Q: How does a minibinder grip a helical surface where nonpolar patches lie among acidic side chains? That is the problem posed by this site on DnrO protein from Pseudomonadota.

Target: MKALKWTLAATAVATLLALGAPVQAQTAGHDHGSAVPQELTLNQGRKWSTDAPLRQGMDNIRGLVAPKLKAAHAGTLQPAQYRDLAGRIEQEVAFIVQNCKLAPEADAQLHLVIADIGAGVDAMNGKTAGTEAADGLMHVAQAVNQYRTHFDHPGFRALPVAH

Starting binder: MKLRLLGILSEKWVEKFLERFSKYYPVEEVTDVEVPPELEEEDVEGVIRVVIPLSNGKNQYFYFFKTSSGNYYLYLERD

This is the structural model for those sequences.
Amino acid sequence: MKALKWTLAATAVATLLALGAPVQAQTAGHDHGSAVPQELTLNQGRKWSTDAPLRQGMDNIRGLVAPKLKAAHAGTLQPAQYRDLAGRIEQEVAFIVQNCKLAPEADAQLHLVIADIGAGVDAMNGKTAGTEAADGLMHVAQAVNQYRTHFDHPGFRALPVAH
Amino acid sequence: MKLRLLGILSEKWVEKFLERFSKYYPVEEVTDVEVPPELEEEDVEGVIRVVIPLSNGKNQYFYFFKTSSGNYYLYLERD
């Protein structure tokens, strides 16, 4: 049982944010509905190095996701199947975070990928209002493809992601 | 301070992040961080900062803003 609490004394800080002033003068033409840009970067134009635990865990995640994509697109997966798949992906992420040892920059980048996987897994488990479990799985597949494009993982193939 | 929202995560996922980060990086509760605009209508219960020292002498920071719903907003800041 964890004794550590996350309750903080930061609640008083929220009152200072009202000083942000000018609303109207800053109305530039924004792309409405745009998601926050992905913060993944390359290592000075090169993919980040990986270690064996990271590569094993990501291979396993890919192997769990790839065979389910067609059924997810077809709408033939049931909620229990999404929850089972989510649990297996969670186990692989736990293996990665417990065992991988990367340089700090690569580790920070990896956790951007893992945050996206986590959000997708939460949706697959029905924990995200307004998001279908199938969309959660697609989000995981997109995160897996982002891993591929930013991390040096020989033989790691892209997943087909519908647009 | 230039915080960029990365996503909203359940407590289960944040526990995984913090368990790993505490092994390798400074992790601390903080009170000196302004609540980002996305959270102005949320009841922020606390903020945790992770400091990742980079090889170029700069830092990357993760900020975990806990809300009363039990979800965390995860932000990135780079020096």

A: It has to cover the nonpolar surface without burying charges unpaired. All structures and binding effects here are computed, not measured, and may be mistaken.

Q: With G to E at position 46 and I to A at position 48, does the binder hold more tightly?

A: No, predicted binding is weaker, so the starting design stays. Binder I48 originally rests against target W6, while G46 has no steady partner. The variant cannot be placed reliably, leaving the cause uncertain.

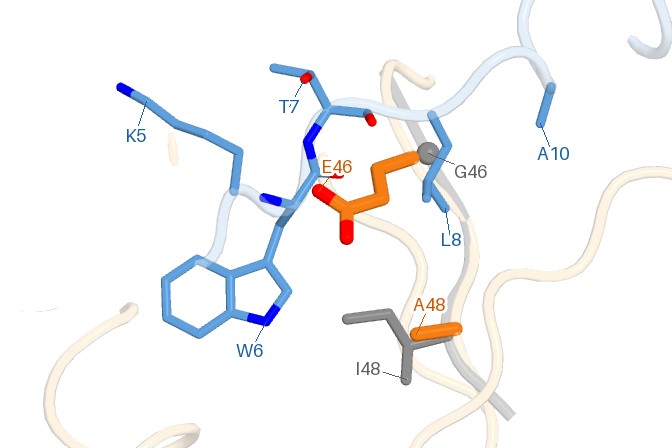
G to E at position 46 and I to A at position 48, overlaid on the earlier pose near target W6, with old side chains gray, new ones orange and target residues blue. These views use one predicted model apiece and draw its polar contacts as dashes; the description keeps to bonds found in a majority of the models.

Q: True or false: R to H at position 20 with Y to R at position 24 outperforms the starting design.

A: True, by a large predicted margin, and both carry forward. In the binder's first helix, H20 keeps arginine's hydrogen bond to the target's V97 backbone and replaces its salt bridge to target D107 with a hydrogen bond. Position 24, which only grazed target K101, now supplies that bridge. The pose shifts, and binder K16 pairs with target E90. Better pairing of these acids may explain the gain, though neither mutation is tested alone.

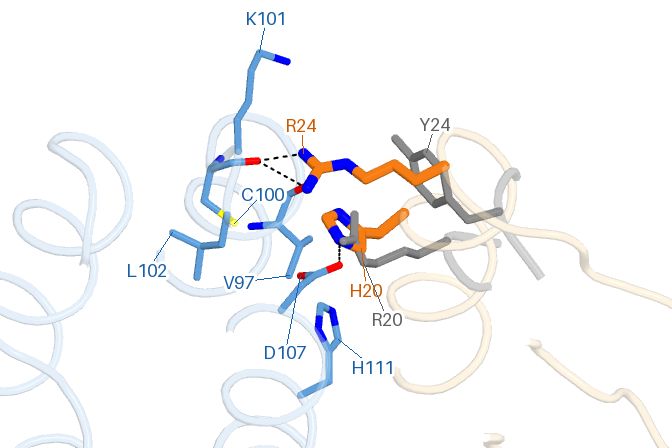
R to H at position 20 and Y to R at position 24, with target V97, K101, D107 and H111.

Q: Verdict on L to N at position 9 with I to M at position 52?

A: Strongly detrimental in the prediction, so both are dropped. On the first strand, L9 covers target A115, G118 and A119, which asparagine merely brushes. A polar amide probably suits this nonpolar patch poorly. On the third strand, M52 keeps target A108 but loses P104.

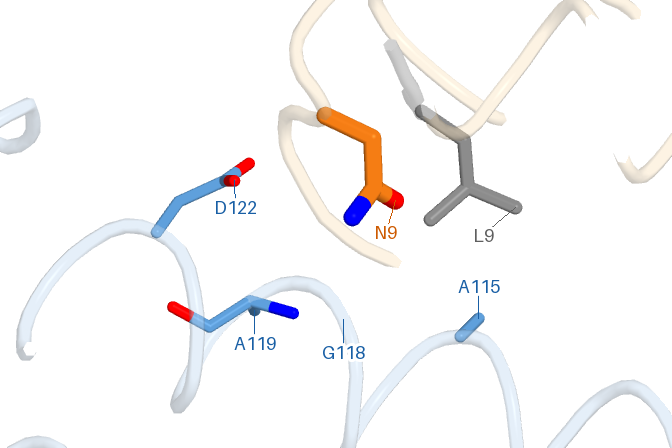
L to N at position 9, with target A115, G118 and A119.

Q: If the best design so far acquires G to A at position 7 and K to R at position 23, which way does binding move?

A: Upward, the predictions say, and both are kept. Glycine has no steady contact, whereas alanine reaches from the first strand to target A115, plausibly filling a small gap with its methyl group. Helix position 23 has no lasting partner either way, although it could still contribute.

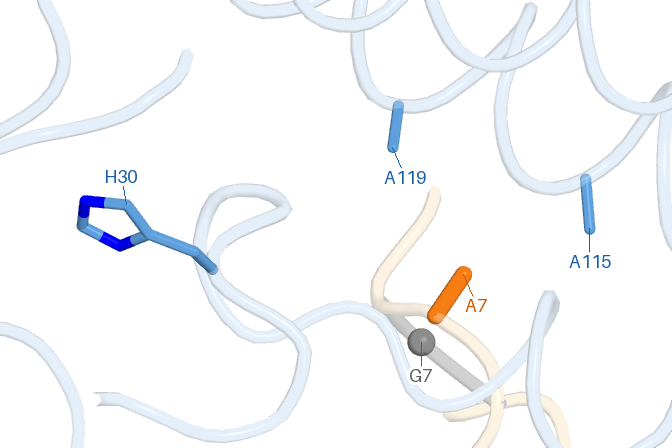
G to A at position 7, with target A115 and A119.

Q: Does F to L at position 21 with L to I at position 76 tighten binding?

A: No, it is predicted to weaken, and neither stays. Helix position 21 still meets target H111, but without an aromatic ring. On the fifth strand, I76 keeps target E39 and adds L112. Meanwhile, binder A7 loses target A115, and binder W13 loses target I114 and D122, perhaps outweighing that addition.

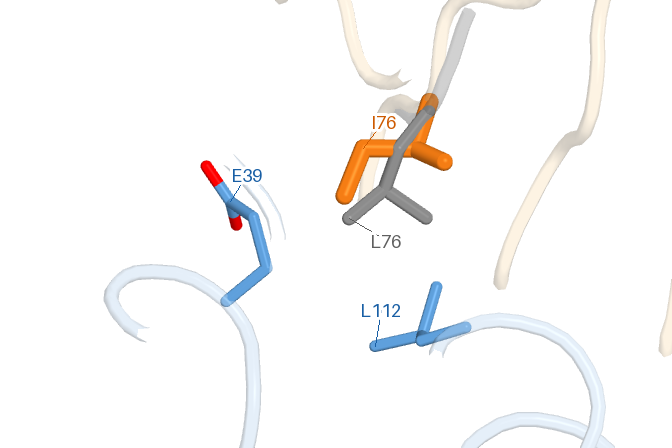
L to I at position 76, with target E39 and L112.

Q: True or false: W to L at position 13 with E to W at position 38 beats the best design so far.

A: False, it is predicted to fall far short and is discarded. From the binder's helix, W13 spreads across target E90, V93, I114, G118 and V121 and hydrogen-bonds to D122. Leucine only skims part of that surface, so it seems too small. Loop position 38 has no steady contact before or after.

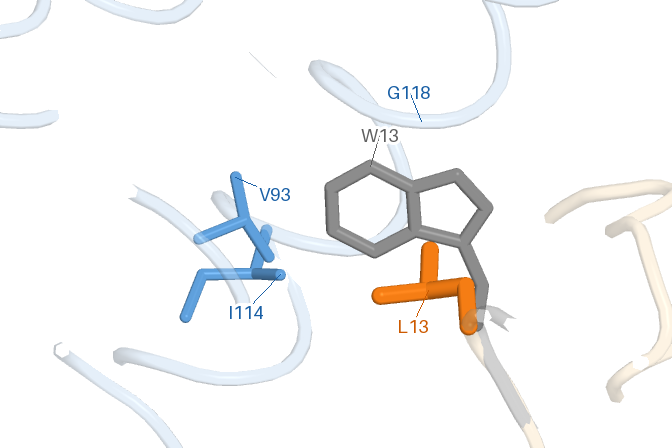
W to L at position 13, with target V93, I114 and G118.

Q: What is the verdict on A to V at position 7 with W to F at position 13?

A: Detrimental, as modelled, so A7 and W13 remain. Phenylalanine retains target I114 and G118, but covers less and lacks tryptophan's hydrogen-bond donor. Valine meets target S34 and A119 instead of A115 as the pose shifts. Either mutation could be responsible.

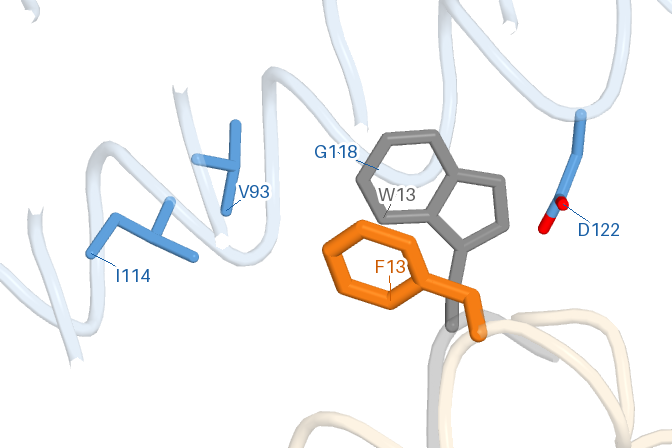
W to F at position 13, with target V93, I114, G118 and D122.

Q: Where would H to R at position 20 with S to K at position 55 send binding?

A: Downward, by prediction, so neither is adopted. R20 regains its salt bridge to target D107 but gives up histidine's contact with H111. With binder R24 already there, another cation may add little. In the loop, K55 keeps the backbone hydrogen bond to target E105 but loses serine's side-chain one.

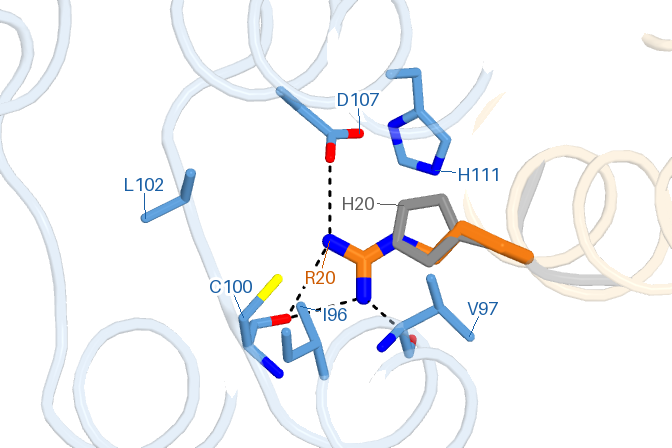
H to R at position 20, with target V97, C100, D107 and H111.

Q: Is binding tighter with I to K at position 8 and E to F at position 41?

A: No, predicted binding is essentially unchanged, and the design stays as it is. Either residue at strand position 8 only grazes target A119 and D122, and loop position 41 finds no steady partner. Binder W13 loses its hydrogen bond to target D122 without evident cost.

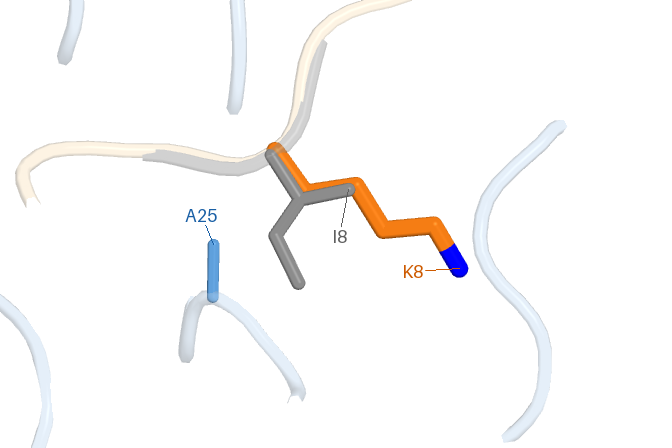
I to K at position 8, with target A25.

Q: True or false: E to D at position 40 with E to Y at position 41 comes out ahead.

A: False, the prediction is a tie, so neither is kept. Both loop glutamates lack steady contacts, as does the new aspartate, and tyrosine just brushes target L4. This loop appears peripheral.

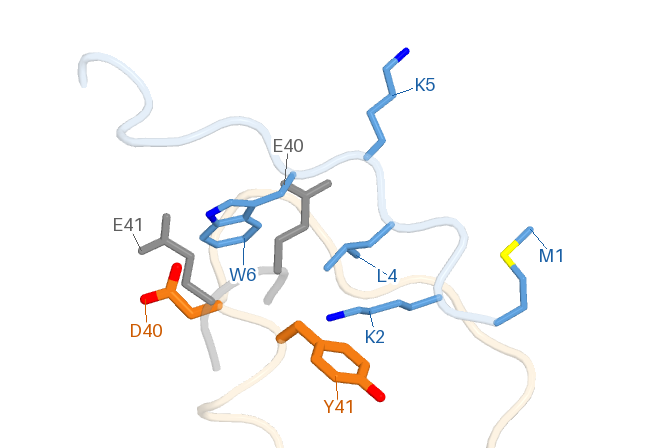
E to D at position 40 and E to Y at position 41, with target L4, K5 and W6.

Q: Your verdict on W to I at position 13 with E to P at position 41?

A: Severely detrimental to computed binding, and both are rejected. Of tryptophan's broad footprint, isoleucine retains only target G118. Position 41 still has no steady contact. Proline could affect the loop, but every smaller residue tried at position 13 accompanies a decline, which points to the lost ring system.

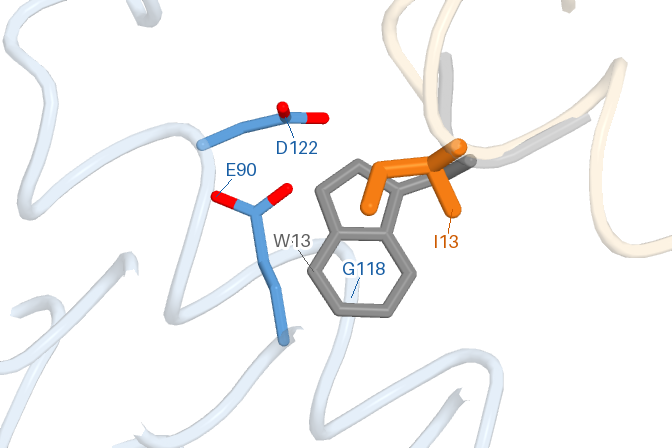
W to I at position 13, with target E90, G118 and D122.

Q: Suppose the binder takes R to A at position 4 and Y to L at position 25. Which way does binding go?

A: Sharply downward in the prediction, so both are left behind. Alanine removes the first strand's salt bridge to target E39. In the loop, leucine still touches target P104 but cannot replace tyrosine's hydrogen bond to D107. Both acids lose a partner, and this step cannot separate the costs.

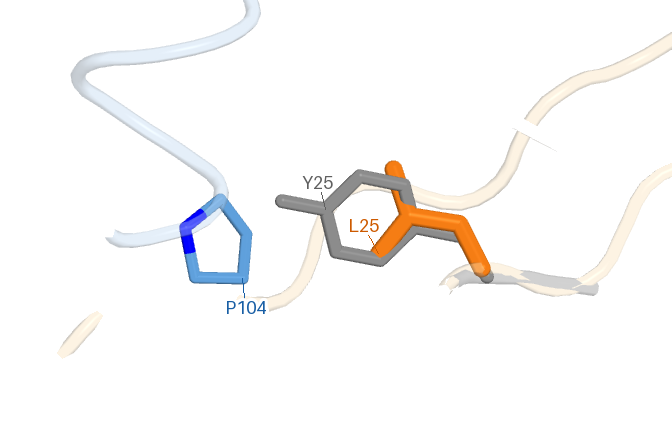
Y to L at position 25, with target P104.

Q: Does K to R at position 12 with S to D at position 55 strengthen the grip?

A: No, modelled binding is about the same, and neither carries forward. Arginine preserves the helix's salt bridge to target E90, though it approaches the like-charged K127. Aspartate loses serine's hydrogen bonds to target E105, suggesting these are dispensable here.

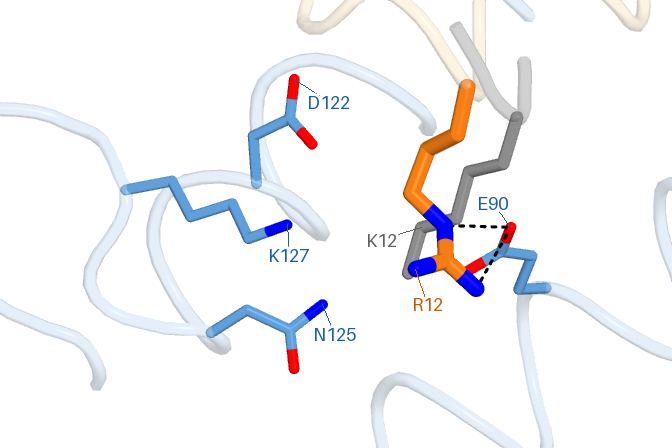
K to R at position 12, with target E90 and K127.

Q: True or false: R to Y at position 4 with I to W at position 52 outperforms the best design so far.

A: False, it is expected to do much worse and is set aside. No dependable arrangement emerges, so the new contacts are unknown. Tyrosine cannot reproduce the salt bridge to target E39, and tryptophan may be too bulky where isoleucine fits against target P104 and A108.

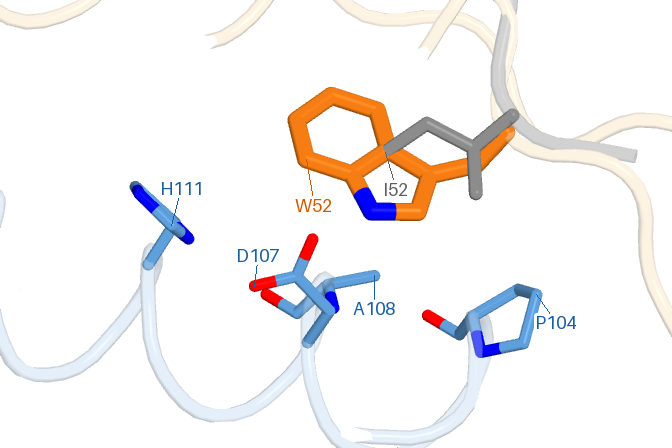
I to W at position 52, overlaid on the earlier pose with target P104, D107, A108 and H111.

Q: Verdict on F to Y at position 17 with R to H at position 78?

A: Detrimental by prediction, so F17 and R78 stay. In the helix, tyrosine adds a hydrogen bond to the target's H111 backbone but loses A115. On the fifth strand, histidine hydrogen-bonds to target E39 without arginine's salt bridge. Binder W13 also loses target I114 and D122. The new bonds apparently fail to compensate.

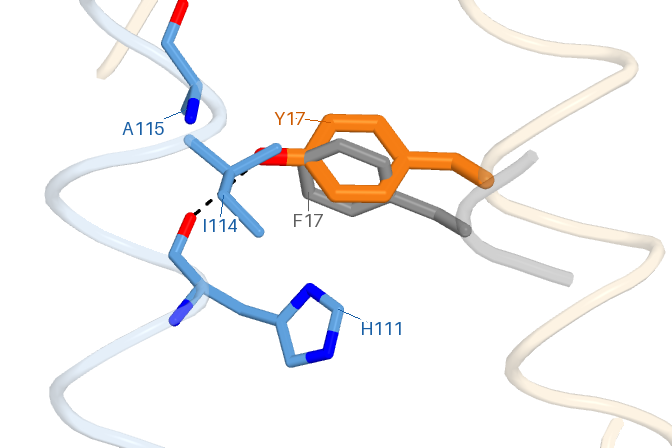
F to Y at position 17, with target H111, I114 and A115.

Q: With K to R at position 16 and L to K at position 54, where does binding head?

A: Downward, as computed, and neither is retained. In the helix, arginine keeps the bridge to target E90 but loses A94. On the third strand, lysine lies against target E105 as leucine does, forming no salt bridge. The pose shifts and binder R78 loses its bridge to target E39, which may contribute.

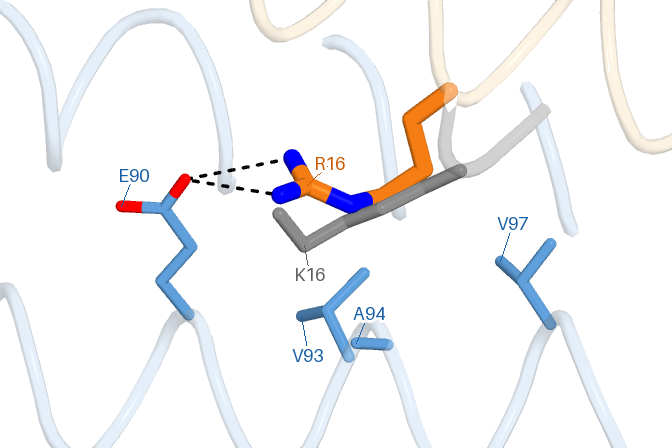
K to R at position 16, with target E90 and A94.

Q: Which design is best overall?

A: The one combining R to H at position 20, Y to R at position 24, G to A at position 7 and K to R at position 23. Its predicted binding is far better than the start's, and its interface is confidently modelled.

Sequence: MKLRLLAILSEKWVEKFLEHFSRRYPVEEVTDVEVPPELEEEDVEGVIRVVIPLSNGKNQYFYFFKTSSGNYYLYLERD

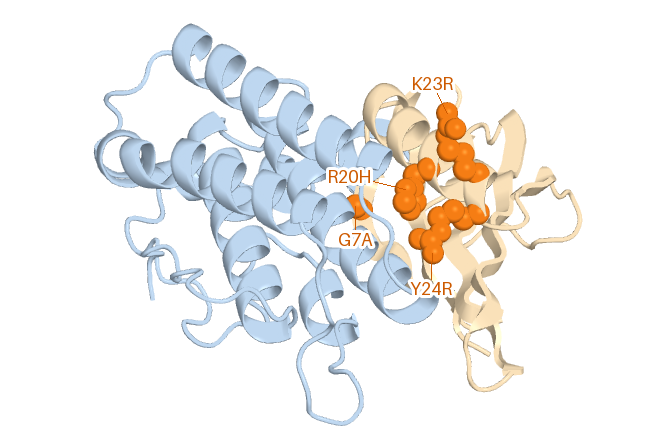
The final complex, with the target pale blue, the binder pale orange and side chains differing from the start as orange spheres.

Q: What does this target want from a binder?

A: The predictions favor a nonpolar center with polar partners around it. Binder W13 supplies a broad ring whose coverage seems to matter more than its hydrogen bond. Small A7, aliphatic L9 and aromatic F17 and F21 cover the target helix from H111 to A119, while binder I52 fits beside target P104 and A108. Around these, binder R4 and R78 pair with target E39, binder K12 and K16 with target E90, and binder H20, R24 and Y25 with target D107.

With the caution that mutations come in pairs, the predictions favor avoiding a smaller residue at binder position 13, polarity at 9 or 17, extra bulk at 52, and the removal of partners for target E39 and D107.